Minibinder replacements against an N-acyltransferase superfamily protein

The target is an N-acyltransferase superfamily protein from unclassified Melnykvirinae.

Target sequence: MILGPYLREPRSPVVLGESGVAALADATYDPRVHMGILTPEEYAERAYRLVSGIDRCEVYLTDPGANIIGAVVMTRIDDIHYGEVAAPVTLMLIPRVRNDRDTLRRVREMIELAVKALGCRYYYTVKHTAPGVQMHRLREVQHG

Starting binder: MSEAEQERAFATLARRKAADPDAGPLTMRSRVGDKTYLNTLVSILNEDTGKSTYVLIVEELPQ

The predicted pose of the binder on its target:
């Protein structure tokens, strides 16, 4: 089940609250992404502080048991080449679903919900292709 | 929502999950003054440790 979109301004708390962000950061910590640079606790602190400080859209995914298994946070950026573009702040998935085809399809739906809520036509997706390497692709919101 | 009301709501969610694992999040309305809120109860399960954290998502409804 998709929860959101939740539009939030700077200084508005993350929808999950501080303890919820800490729990989700701990449950979704991915050593391949963090490369040992941040501990789960340091990641949780940064996730709460940095996300709550920006204009953003938060979207969450639950399993049938009402457990949160994923989260997407998108922001609006002013790209020098493309103008207003929605960009990912974070994508969090619990380990069990990271390579699950149906979950990844739902994540794309969550991203496009957030992009629409931000009023953007274009957005970046980010793929971690190797340690320390990210591939960014510009995409257009699908209408039908 | 008071601490006692939250504990009752989380207990209700736990029973609902036990009775129907596909029932999804528990939602309920609450009022504070002339404003109405939608409360959505979810949990975060760390599958490695088995620790669960319950979270209340609060959204103000338009009048």

All structures and binding outcomes here are computational predictions, and none has been measured.

Candidate 1. Within the binder, isoleucine in place of Gly24 and arginine in place of Val42 leave predicted affinity about the same. Position 24 loses its backbone hydrogen bond to target Pro64, and binder Lys17 and Pro21 lose their contacts. Arg42 keeps target Ile68 and also reaches Leu3 and Thr62, while binder Glu59 gains a hydrogen bond to target Tyr6. Gains may offset losses, and the starting design remains the incumbent.

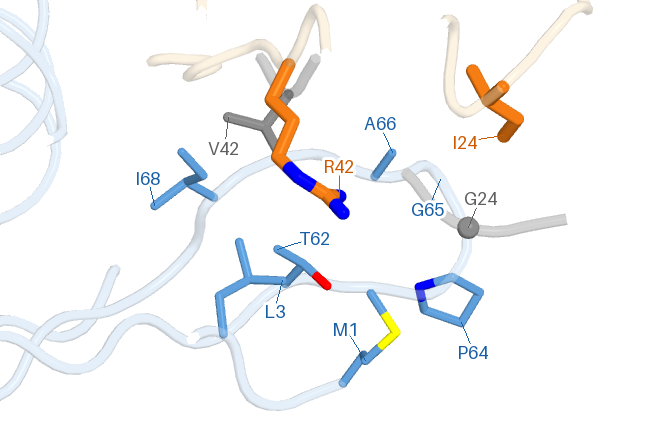
Arg42 and Ile24 near target Leu3, Pro64 and Ile68, with old side chains gray, new ones orange and target residues blue. Throughout, dashed lines are the polar contacts of just the one model drawn; the text follows the consensus of the predictions, so the two can differ.

Candidate 2. With methionine in place of Ser43 and arginine in place of Glu47, we'd expect weaker binding than the incumbent's. Met43 keeps the backbone pairing with target Ala66 and Ile68 but loses serine's hydrogen bond to Asn67. Arg47 turns a salt bridge with target Arg96 into a probably repulsive meeting of positive charges. Binder Lys17 and Pro21 also disengage.

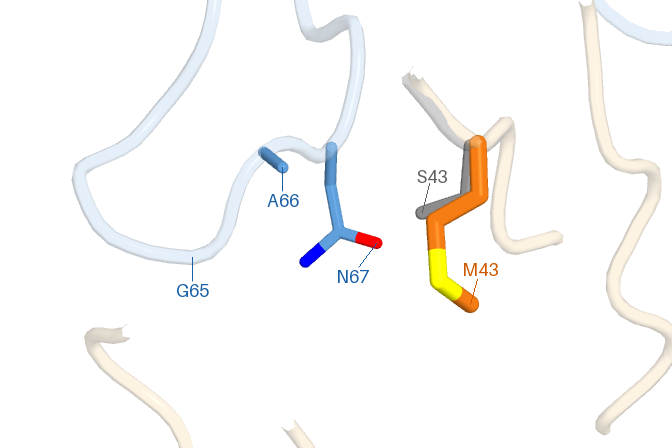
Methionine in place of Ser43, beside target Ala66 and Asn67.

Candidate 3. Once histidine is put in place of Lys17 and serine in place of Ile44, the modelled interaction is severely undermined. No reliable bound structure emerges. Ile44 had rested against target Gly20, Ala23, Leu24 and Ile68, a nonpolar patch that small, polar serine would probably fill poorly, though replacing Lys17 may contribute.

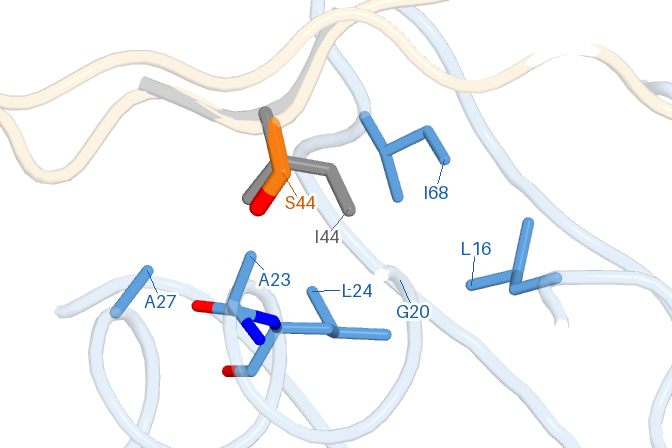
Serine in place of Ile44, with target Gly20, Ala23, Leu24 and Ile68.

Candidate 4. Tyrosine in place of Val55, leucine in place of Glu59. Predicted outcome: essentially no change in affinity. The larger ring exchanges target Leu16 for Ser19, Gly20 and Ala23, and Leu59 settles against target Tyr6. Binder Lys17 and Pro21 lose their contacts, in what looks like an even trade overall.

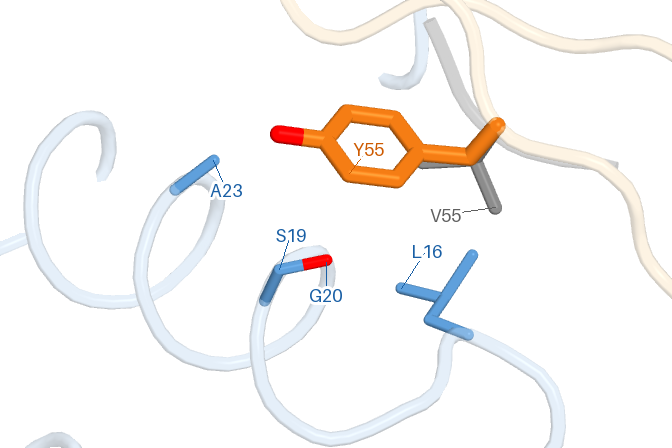
Tyrosine in place of Val55, with target Leu16, Ser19, Gly20 and Ala23.

Candidate 5. The computed verdict on isoleucine in place of Asp22 and tyrosine in place of Ile57 is roughly unchanged binding. Ile22 only grazes target Pro64, and contacts from binder Lys17 and Pro25 are lost or reduced. Tyr57 keeps target Tyr6 and Val15 and gives up Leu16, perhaps compensating through a new hydrogen bond to Arg8.

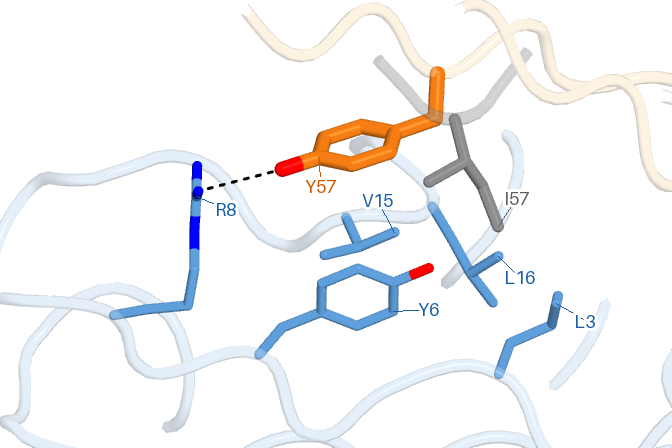
Tyrosine in place of Ile57, with target Tyr6, Arg8, Val15 and Leu16.

Candidate 6. Asparagine in place of Lys17 and tyrosine in place of Asn46 greatly decrease the binder's predicted affinity. The complex is too uncertain to read new contacts from. Asn46 had hydrogen-bonded to target Asp26 and lain against Ala27, where a bulky ring may fit badly. Its effect cannot be separated from that of Asn17.

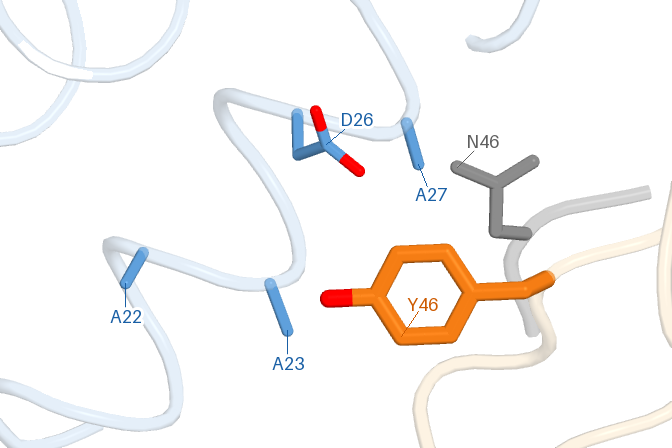
Tyrosine in place of Asn46, with target Asp26 and Ala27.

Candidate 7. With tryptophan in place of both Pro21 and Ala23, we'd expect binding on par with the incumbent's. Trp21 finds no lasting partner, and Trp23 only skims target Pro64 and Gly65. Binder positions 17, 21 and 22 lose contacts at no evident cost, suggesting that they contribute little.

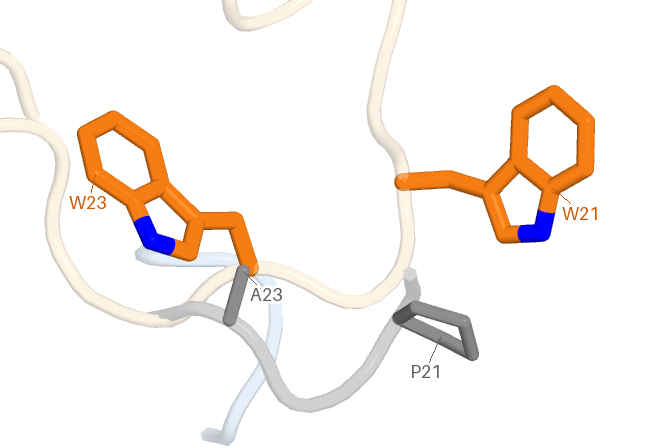
Tryptophan in place of Pro21 and Ala23, with no target residue near enough to draw.

Candidate 8. Once lysine is put in place of Thr40 and arginine in place of Asp48, the predicted interaction is strengthened. Lys40 touches target Leu3 more lightly than threonine did, and binder Lys17 and Pro21 disengage. Binder Glu59 gains the hydrogen bond to target Tyr6, which brought no net benefit in candidate 1. Arg48 only brushes target Asp26, but exchanging negative for positive charge near that carboxylate may help. Both replacements carry forward in the new incumbent.

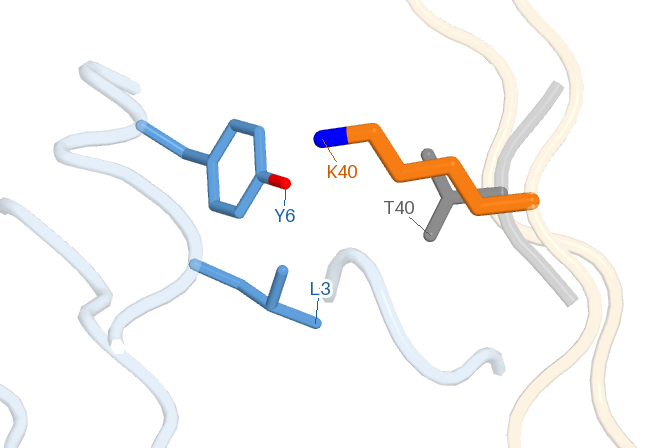
Lysine in place of Thr40, with target Leu3 and Tyr6.

Candidate 9. Isoleucine in place of Glu47, valine in place of Glu59. Predicted outcome: a large loss of affinity. Ile47 leaves target Arg96, ending the salt bridge. Val59 still lies against target Tyr6 but cannot hydrogen-bond through its side chain. Either missing polar link could account for the drop.

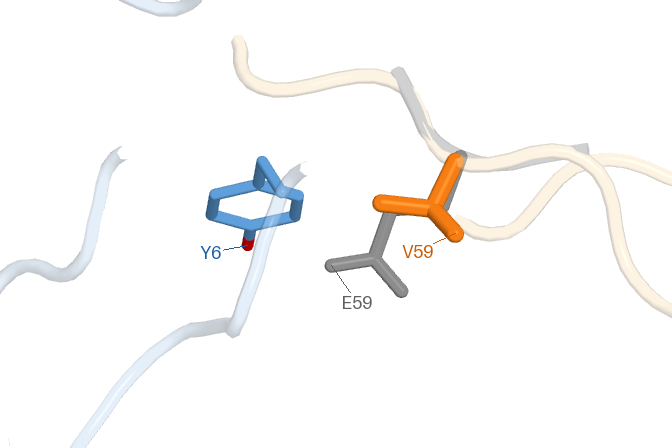
Valine in place of Glu59, beside target Tyr6.

Candidate 10. The computed verdict on arginine in place of Asn46 and threonine in place of Glu47 is reduced binding. Arg46 leaves target Asp26 and Ala27 for Ala23, the Arg96 salt bridge disappears, and binder Ile44 slips off target Gly20. New contacts, including backbone hydrogen bonds from binder Thr47 and Arg48 to target Asp26, apparently fail to compensate.

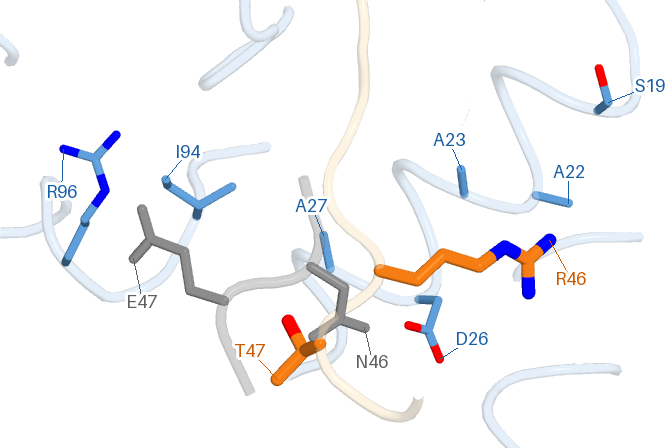
Arg46 and Thr47 as replacements, with target Ala23, Asp26 and Arg96.

Candidate 11. Methionine in place of Lys40 and leucine in place of Val42 do not appreciably alter predicted affinity. Met40 rests on target Leu3, and Leu42 adds target Thr62 and Ala66 to Ile68. Binder Val55 loses target Leu16, possibly cancelling the extra packing. The incumbent stays.

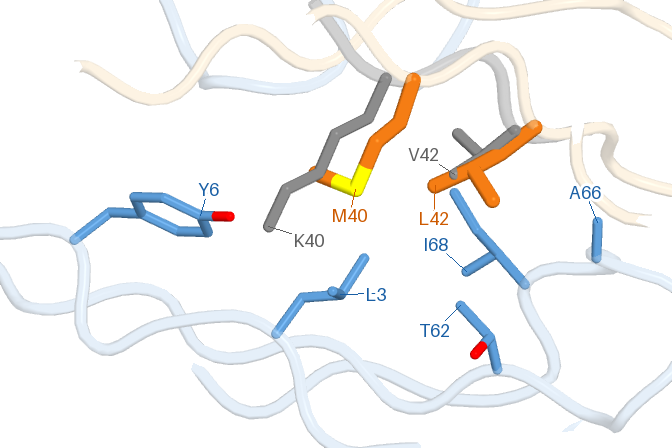
Met40 and Leu42 as replacements, with target Leu3, Thr62, Ala66 and Ile68.

Candidate 12. With glutamate in place of Thr12 and leucine in place of Pro25, we'd expect much stronger binding than the incumbent's. Position 12 makes no persistent contact before or after, Leu25 meets target Met1 and Ala66 as proline did, and binder Ile57 regains target Leu16. These contacts hardly explain so large a gain. Leucine might fit better or relax the loop, but neither replacement is tested alone. This candidate becomes the incumbent.

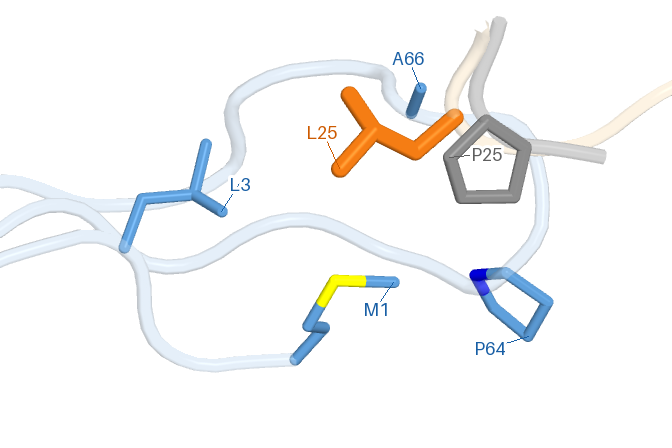
Leucine in place of Pro25, with target Met1 and Ala66.

Candidate 13. Once isoleucine is put in place of Ala23 and methionine in place of Glu59, the modelled interaction is undermined. Position 23 gives up only a glancing contact with target Gly65. Met59 stays against target Tyr6 without the hydrogen bond, which seems the likelier cost.

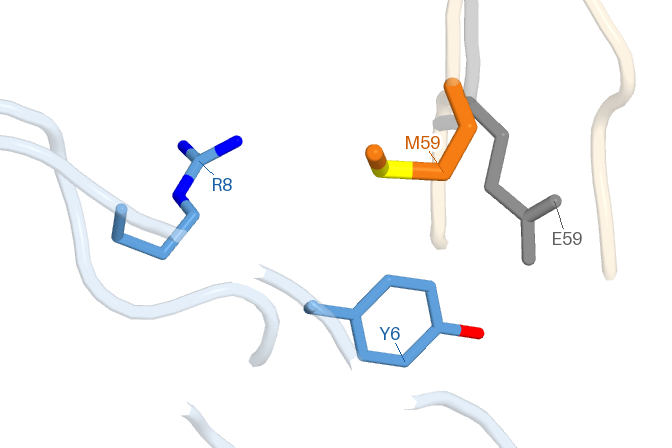
Methionine in place of Glu59, with target Tyr6 and Arg8.

Candidate 14. Lysine in place of Val58, asparagine in place of Glu59. Predicted outcome: loss of affinity. Lys58 drops a faint contact with target Arg8. Asn59 is polar but perhaps too short, since it loses the hydrogen bond and scarcely reaches target Tyr6. Leucine may have been tolerated here in candidate 4 because the incumbent then had no such bond to lose.

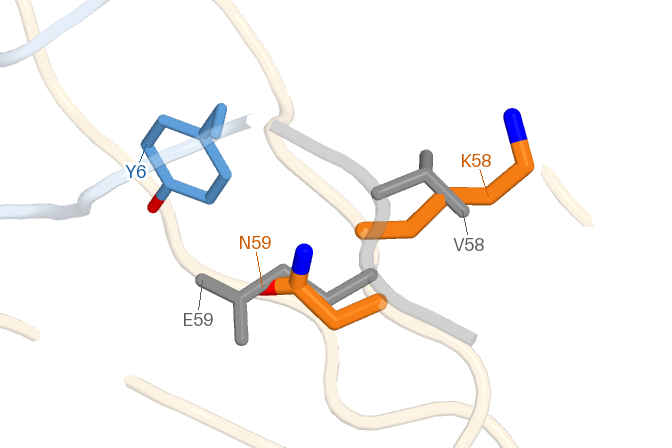
Lys58 and Asn59 as replacements, with target Tyr6.

Candidate 15. The computed verdict on tyrosine in place of Ser43 and tryptophan in place of Asn46 is reduced binding. Both rings find surfaces to lie against, but the original side-chain hydrogen bonds to target Asn67 and Asp26 vanish. Binder Glu47 also trades target Arg96 for a backbone bond to Asp26, suggesting that the added bulk shifts the loop.

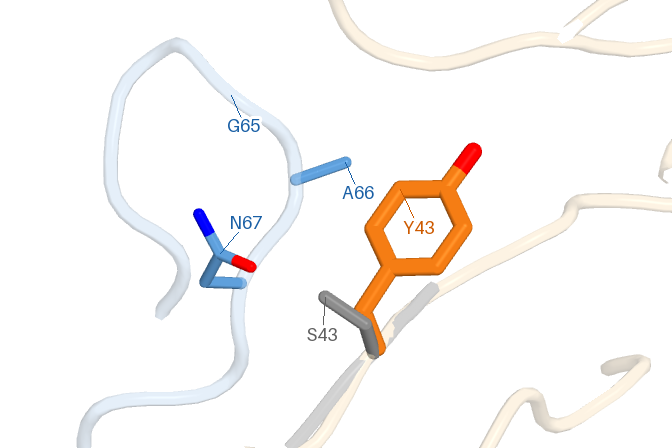
Tyrosine in place of Ser43, with target Ala66 and Asn67.

Candidate 16. Valine in place of Ser43 and alanine in place of Ile57 decrease the binder's predicted affinity. Val43 keeps the backbone pairing but has no hydroxyl for target Asn67. Ala57 loses target Leu16 and seems too small to cover Tyr6 and Val15. Binder Glu59 also loses its hydrogen bond to target Tyr6.

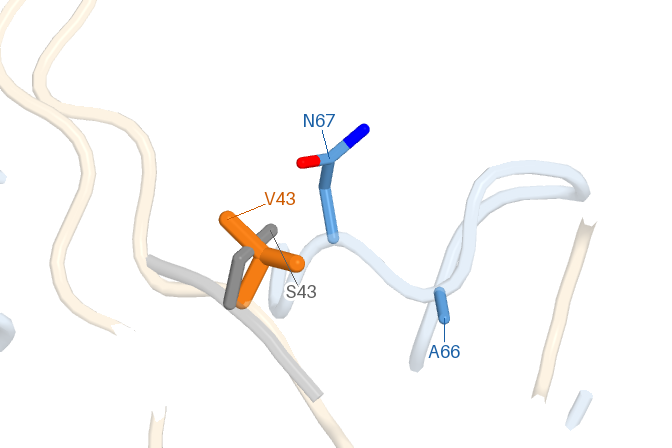
Valine in place of Ser43, with target Ala66 and Asn67.

The best design is candidate 12, predicted to bind far better than the start. It carries the replacements Glu12, Leu25, Lys40 and Arg48.

Final binder: MSEAEQERAFAELARRKAADPDAGLLTMRSRVGDKTYLNKLVSILNERTGKSTYVLIVEELPQ

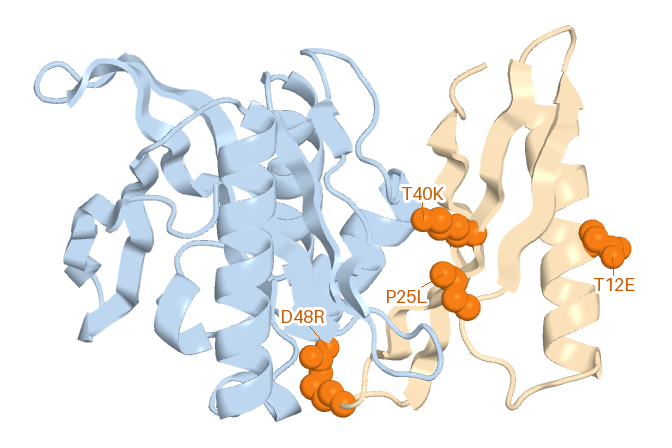
The final complex, with the target pale blue, the binder pale orange and side chains that differ from the start as orange spheres.

For this target, the predictions favor a binder strand paired through position 43 with the backbone of target Ala66 and Ile68, with serine there to hydrogen-bond to Asn67. Nonpolar side chains supply the packing: binder Val42 on target Ile68, Ile44 in the patch around target Leu24, Leu25 on target Met1 and Ala66, and Val55 and Ile57 over target Tyr6, Val15 and Leu16.

They also favor matched polar partners: binder Asn46 with target Asp26, Glu47 with target Arg96, and Glu59 with target Tyr6. In the final model, binder Arg48 adds a salt bridge to Asp26 and a hydrogen bond to its backbone.

Replacements come in pairs throughout, so individual preferences are inferred. The predictions argue against shrinking binder positions 44 or 57, enlarging 43 or 46, and removing the glutamates at 47 or 59 once they have partners. Larger side chains at 42, 55 or 57, or in the loop from 21 to 24, bring no predicted gain in the combinations tried.